Engineer: The target is a PadR family transcriptional regulator: MENNAQLLKGVLEYCVLRLIEKEPTYGYEIVMQLKQVGFAEISESTLYPLLLRLEQQEKVTVERRPSPKGPSRKYYVITERGTDSLLDFQQEWNRLCGLVEKIFREDRR

The starting design is a 93-residue minibinder: SSPDVEARIAGLRGFVEKQERLLREMRRAPAEEKPEILFRIDITQQMLGFFAQQDIDAVARSGDREGLRYLRRVVDRLYARSQEIVDAADALM

Backbone model:
């Protein structure tokens, strides 16, 4: 999906970081997990800039891990900086959601 | 081999064919574009691995022992070729 919303792009980056925090993972697994939760139009071209930015900001590192039966894979592993960034994001997201909910909670009948 | 096994093999070959096209694209691309193409080559290898295992499991469950043996041989060759492509792409960086 071509996504023009700056808000969604920023949120997706942290969704990716959270998936990596749960356990070290690789690019195709991230694509599958995002599609499975409802980002049905996510592609490699959408994912690459997010992963590049996370690595450049030192929120993740990349490790090549061997596989007994298949090709080795580039795994993304979260850093302490990445974990701190997720905690900050979660606090700001909760605050934002609360503000938006207050505005939308007004009677629409 | 059975038409089911041949269809599965054709699908798996498609991933390697995609990697070959991406490698050709990477050779033509300016240096600053190469890292994204390498990423796509790597993801395509991961897809090959994922779907190859699904196909192996499905053929095993079907009881087609000759088809399974053939599929495993083809998968081994596809994995080897896929790794050659990844190595060639890494060398272009």
């Amino acid at each position: 999906m071509e996504n023009n919303a700056q808000l969604l792009k920023g949120v997706l980056e942290y969704c990716v970081l959270r998936l990596i925090e749960k356990e070290p993972t690789y690019g195709y697994e991230i694509v599958m997990q995002l599609k499975q939760v409802g980002f049905a139009e996510i592609s490699e071209s959408t994912l690459y800039p997010l992963l590049l930015r996370l690595e450049q900001q030192e929120k993740v590192t990349v490790e090549r891990r061997p596989s007994p039966k298949g090709p080795s894979r580039k795994y993304y592993v979260i850093t302490e900086r990445g974990t701190d960034s997720l905690l900050d994001f979660q606090q700001e997201w909760n605050r934002l959601c609360g503000l938006v909910e207050k505005i939308f909670r007004e009677d629409r009948r | 081999s059975s038409p089911d096994v041949e269809a599965r093999i054709a699908g798996l070959r498609g991933f390697v064919e995609k990697q070959e096209r991406l490698l050709r694209e990477m050779r033509r691309a300016p240096a600053e574009e190469k890292p994204e193409i390498l990423f796509r080559i790597d993801i395509t290898q991961q897809m090959l691995g994922f779907f190859a295992q699904q196909d192996i499991d499905a053929v095993a469950r079907s009881g087609d022992r000759e088809g399974l043996r053939y599929l495993r041989r083809v998968v081994d060759r596809l994995y080897a070729r896929s790794q050659e492509i990844v190595d060639a792409a890494d060398a272009l960086m």

How does it sit?

Analyst: The structures are modelled and the binding effects predicted from them, not measured. The binder's second helix supplies most of the interface. Its F39 lies against target L47, Y48 and L51, while its I43, Q46, M47 and F50 gather around target Y28. From the first and third helices, binder K18 and D90 form salt bridges with target E44 and R64, respectively.

Engineer: Binder E36 touches target Y48, F39 fills that hydrophobic patch, and Q46 hydrogen-bonds to the target backbone at G27 and Y28. Does E36S/F39R/Q46Y improve recognition?

Analyst: No, predicted recognition worsens, and no reliable placement emerges. Burying a charge and removing the glutamine amide could both hurt, but their effects cannot be separated here.

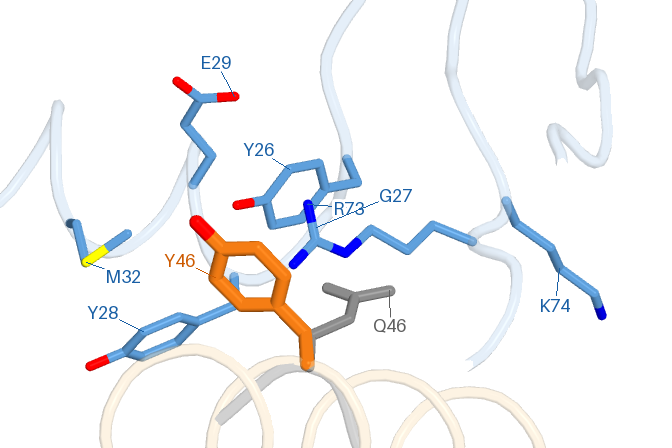
Q46Y laid onto the earlier pose near target Y26, G27 and Y28, with the old side chain gray, the new one orange and target residues blue. Each close-up shows one of several predicted models, with close polar atoms joined by dashes; the text follows the consensus of the predictions, so the two can differ.

Engineer: Binder F50 rests on target Y28 and M32, while S82 has no steady contact. Does F50I/S82A make a better binder?

Analyst: Yes, a far better one by prediction, and it becomes the working design. I50 also reaches target Y26, A82 grazes target P71, and binder Q45 and Q83 gain hydrogen bonds to target S72. The smaller side chains may let the helices settle closer, though neither earns the credit alone.

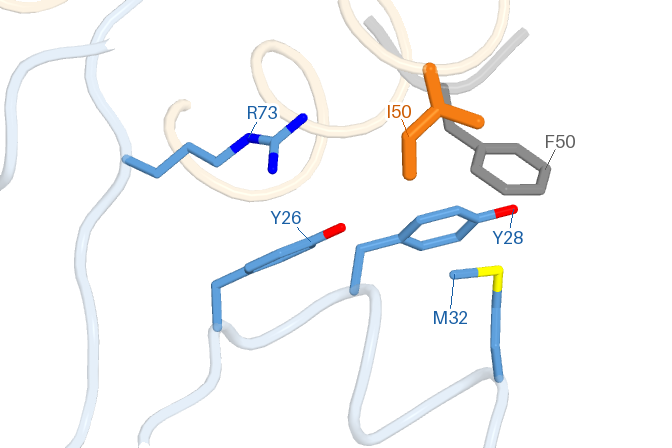
F50I beside target Y26, Y28 and M32.

Engineer: Binder Q19 has no steady partner, while F39 meets target E44, L47, Y48 and L51. Is Q19M/F39E a gain or a loss?

Analyst: A large predicted loss, with no dependable pose. A carboxylate probably suits neither the target's leucines nor its acidic E44, although Q19M may contribute.

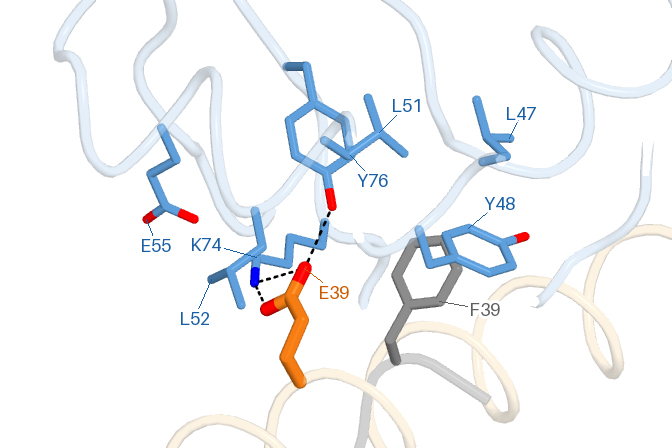
F39E near target L47, Y48 and L51.

Engineer: Binder D90 pairs with target R64. State whether D90V is favourable or unfavourable.

Analyst: Strongly unfavourable, as computed, and the binder's placement becomes uncertain. Valine cannot form a salt bridge, which suggests this pair anchors the third helix.

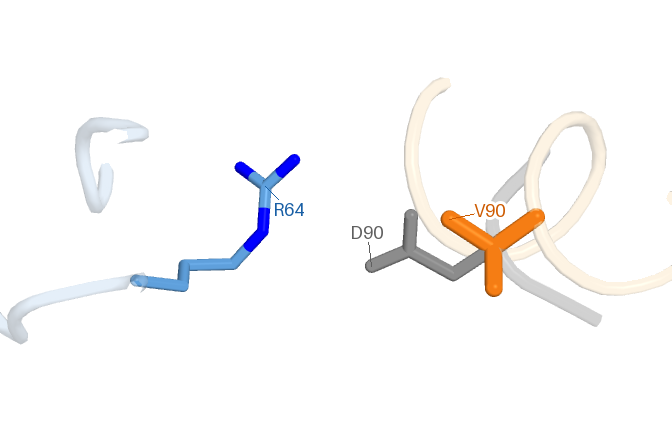
D90V opposite target R64.

Engineer: At that same salt bridge, does D90H improve recognition?

Analyst: No, modelled recognition worsens. H90 hydrogen-bonds to target R64, but binder D42 loses its salt bridge to target K74. A polar contact seems to replace the charge pair only partly, which would explain a milder loss than with valine.

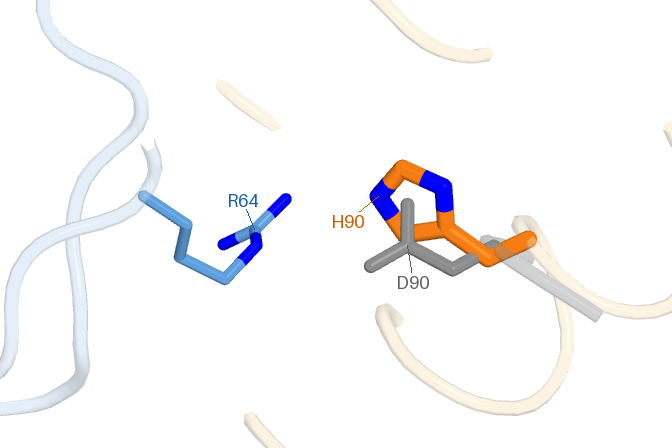
D90H opposite target R64.

Engineer: Binder Q45 and Q83 hydrogen-bond to target S72, and Q46 to target G27 and Y28. Does Q45V/Q46M/Q83L make a better binder?

Analyst: No, a far worse one is predicted, without a trustworthy pose. Replacing the amides with nonpolar groups probably leaves target backbone atoms without partners.

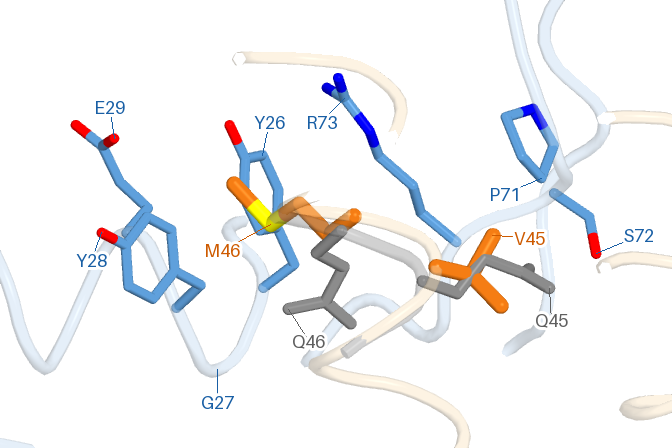
Q46M and Q45V laid onto the earlier pose near target G27, Y28, P71 and S72.

Engineer: Besides its hydrogen bonds, binder Q46 lies against target Y26 and Y28. Is Q46I alone a gain or a loss?

Analyst: A large computed loss, leaving no clear placement. Isoleucine branches near the backbone and lacks an amide, so this site likely needs glutamine's reach and hydrogen bonding.

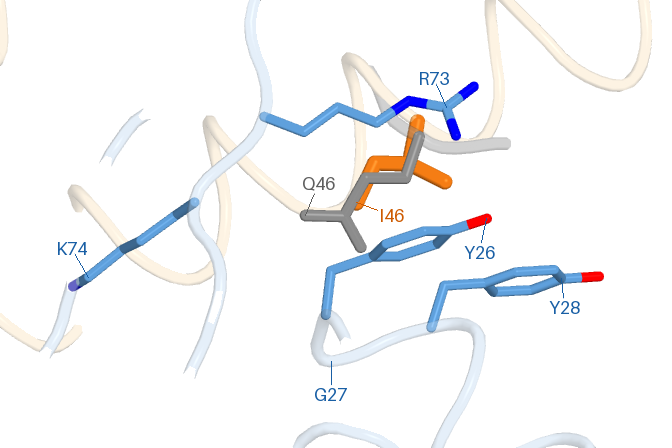
Q46I beside target Y26, G27 and Y28.

Engineer: Binder I43 sits by target G27 and E44, and Q83 bonds to target S72. State whether I43V/Q83H is favourable or unfavourable.

Analyst: Very unfavourable in the prediction, with the pose unresolved. Valine may leave a gap, and histidine may not reproduce glutamine's bonding geometry. Either could be responsible.

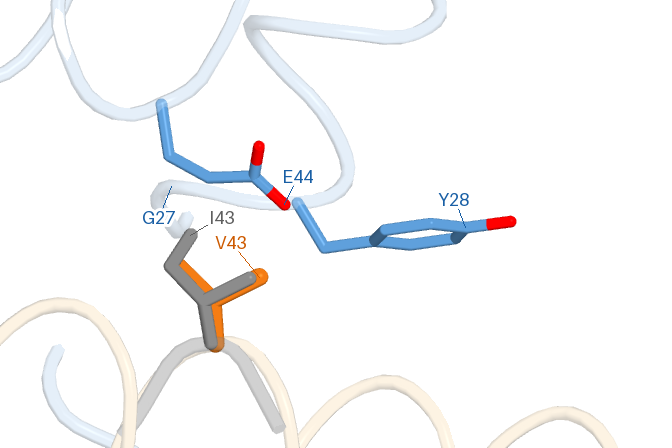
I43V near target G27, Y28 and E44.

Engineer: Binder F39 occupies the patch around target Y48, and D90 pairs with target R64. Does F39L/D90T improve recognition?

Analyst: No, predicted recognition falls sharply, and no convincing arrangement appears. Judging by D90V, losing the salt bridge could suffice, so leucine's share is unclear.

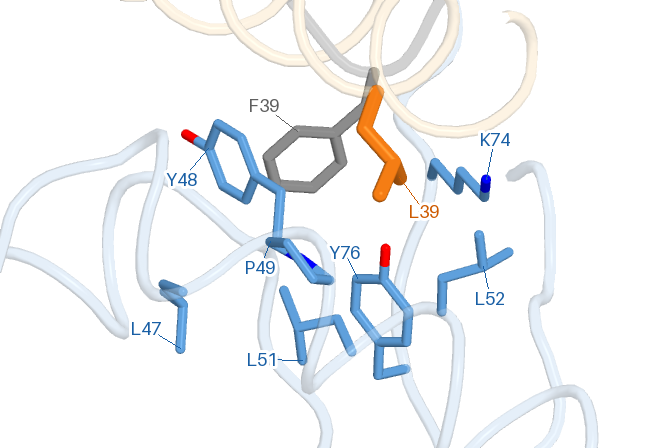
F39L beside target L47, Y48 and L51.

Engineer: Binder I50 touches target Y26, Y28 and M32, Y79 lies along the target's K69 to P71 loop, and V86 meets target R64. Does I50H/Y79F/V86I make a better binder?

Analyst: Yes, far better as modelled, and this is now the working design. H50 keeps target Y28 and M32, while F79 and I86 retain their predecessors' partners. Shedding a hydroxyl or adding a carbon might refine the fit, but the contacts do not explain so large a gain.

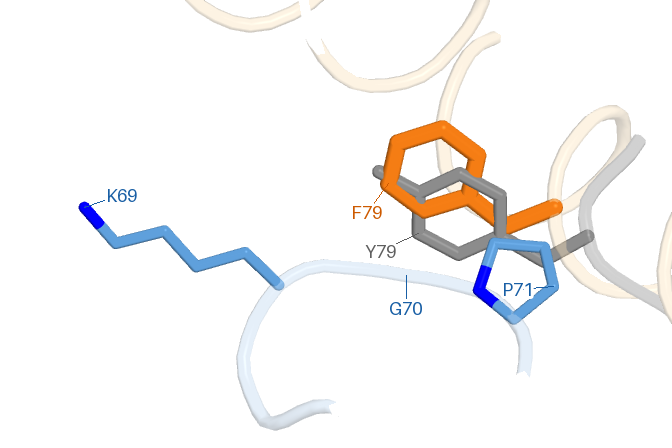
Y79F against target K69, G70 and P71.

Engineer: Binder Q45 touches target P71 and hydrogen-bonds to the backbone of target S72. Is Q45G a gain or a loss?

Analyst: A predicted gain, so it joins the working design. G45 only brushes target P71, which now meets binder I86 instead of F79. The Q45 hydrogen bond goes, as does binder D42's salt bridge to target K74. Perhaps removing bulk lets the loop seat better, outweighing those losses and glycine's usual cost in a helix.

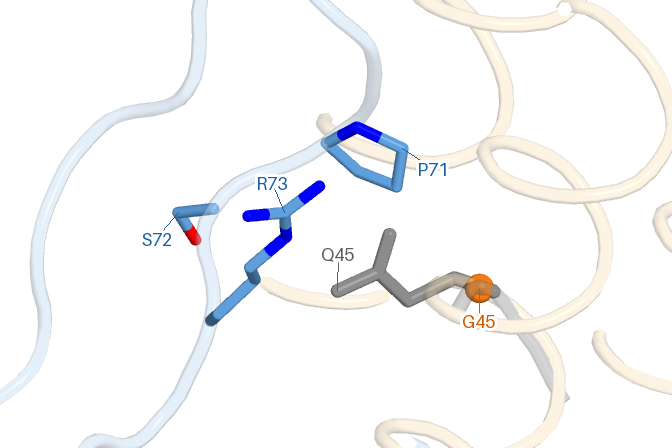
Q45G near target P71, S72 and R73.

Engineer: Binder H50 meets target Y28 and M32, F79 covers target K69 and G70, and Q83 bonds to target S72. State whether H50F/F79Q/Q83T is favourable or unfavourable.

Analyst: Unfavourable, by prediction. F50 keeps the same partners, but Q79 retains only target G70, and T83 touches target P71 without bonding to S72. A looser hold on the loop is a plausible cause.

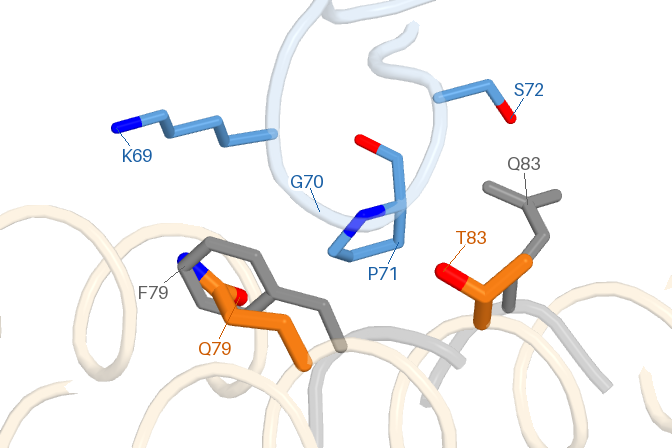
F79Q and Q83T along target K69, G70, P71 and S72.

Engineer: Binder E36 rests on target Y48, and L38 skims target R64 and K74. Does E36R/L38Q improve recognition?

Analyst: No, computed recognition is about the same, so the working design stays. R36 still lies on target Y48, and Q38 hydrogen-bonds to target K74. Charge seems to matter little at binder position 36, and the new bond may merely replace one with water.

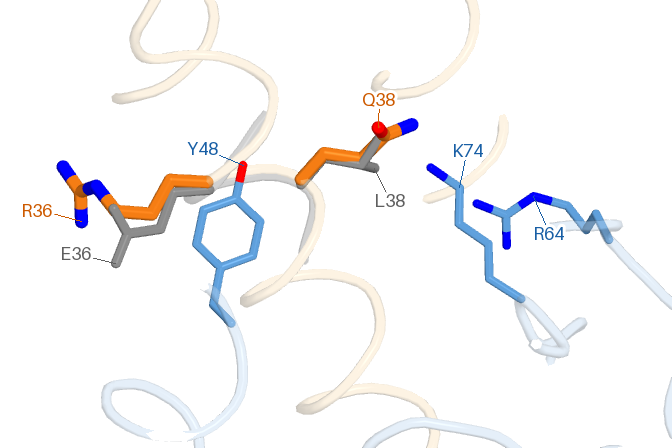
L38Q and E36R near target Y48, R64 and K74.

Engineer: Binder F39 contacts target E44, L47, Y48 and L51, while Q53 hardly reaches target K69. Does F39M/Q53R make a better binder?

Analyst: No, a worse one is expected. M39 keeps target Y48 and L51 and adds L52, but gives up E44 and L47. R53 finds no steady partner. Binder R40 and I43 gain contact with target Y48, while I86 leaves target P71. Flexible methionine may seat the helix less well than a ring.

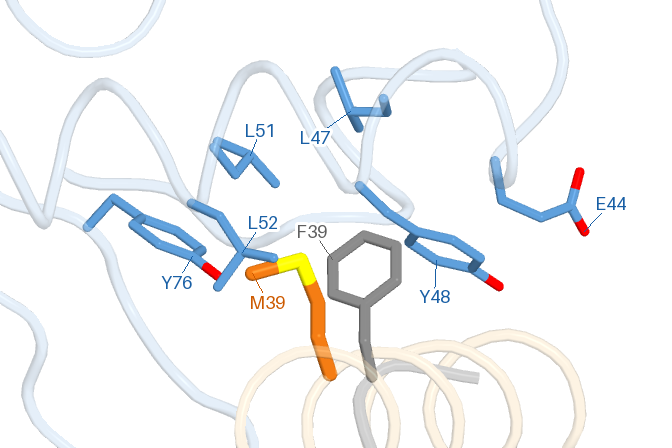
F39M among target E44, L47, Y48, L51 and L52.

Engineer: Binder F39 fills that patch, I43 meets target G27 and E44, and Q46 bonds to the target backbone. Is F39L/I43V/Q46S a gain or a loss?

Analyst: A loss, as modelled. L39 holds only target Y48 and L51, and V43 touches target G27, Y28 and Y48. S46 stays against target Y26 and Y28 without the backbone bonds, and binder H50 loses target M32. The shorter side chains probably underfill the site.

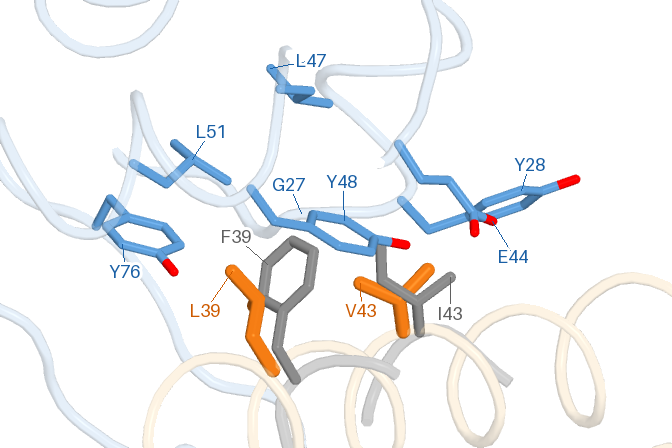
F39L and I43V near target G27, Y28, Y48 and L51.

Engineer: Alongside F39 in its patch, binder D42 pairs with target R64 and touches target K74, while F79 covers target K69 and G70. State whether F39W/D42S/F79Y is favourable or unfavourable.

Analyst: Markedly unfavourable in the prediction. W39 spreads to target G27 and Y76 but leaves E44, S42 has no lasting contact, and Y79 keeps the same partners. The lost salt bridge or an oversized ring could account for it.

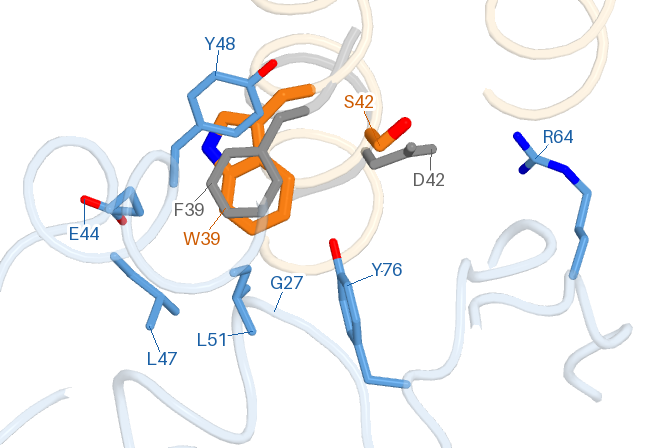
F39W and D42S near target L47, Y48, R64 and Y76.

Engineer: Binder F39 lies on the target's leucines and Y48, and Q46 bonds to target G27 and Y28. Does F39N/Q46L improve recognition?

Analyst: No, predicted recognition is far worse, with no credible pose. The chemistry looks reversed, with an amide facing a hydrophobic patch and a hydrocarbon facing polar backbone.

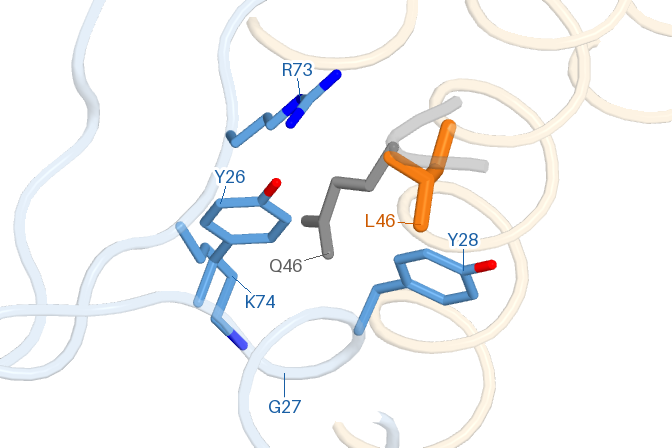
Q46L beside target Y26, G27 and Y28.

Engineer: Binder L38 skims target R64 and K74, Q46 makes those backbone bonds, and I86 rests on target P71. Does L38Q/Q46W/I86Q make a better binder?

Analyst: No, a much worse one, as computed. Q38 grazes target R64, and Q86 bonds to the backbone of target S72. W46 touches target Y26, Y28 and R73 without the hydrogen bonds, and binder F39 loses target L47. Given Q46I, tryptophan is the likeliest cause, though it is not isolated.

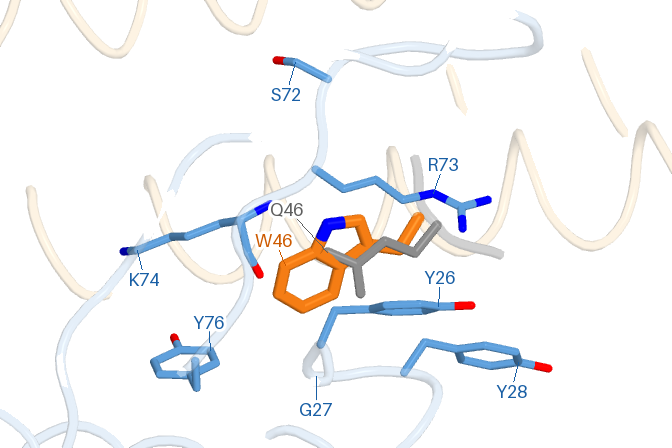
Q46W among target Y26, G27, Y28 and R73.

Engineer: Which design is best overall?

Analyst: The one carrying Q45G/F50H/Y79F/S82A/V86I, which has a confidently modelled interface and is predicted to bind far better than the start: SSPDVEARIAGLRGFVEKQERLLREMRRAPAEEKPEILFRIDITGQMLGHFAQQDIDAVARSGDREGLRYLRRVVDRLFARAQEIIDAADALM

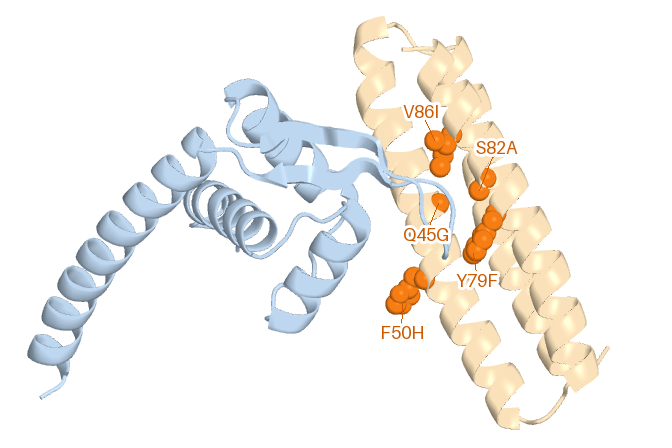
The whole final complex, with the target pale blue, the binder pale orange and side chains that differ from the start as orange spheres.

Engineer: What does this target want from a binder?

Analyst: On the binder's second helix, the predictions favour phenylalanine at 39 against target L47, Y48 and L51, and glutamine at 46 bonding to the backbone of target G27 and Y28. Every design replacing either fares worse, though F39 never changes alone. Binder I43, M47 and H50 complete that face, and acidic D42 and D90 pair with target R64.

Along the target's K69 to S72 loop, they favour glycine at binder position 45 and a hydrogen-bonding Q83 among nonpolar F79, A82 and I86, although only the glycine is assessed alone. Binder positions 36 and 38 appear tolerant. The predictions argue against charged or polar residues at 39, hydrophobic or aromatic replacements at 46, and giving up the acids that face target R64.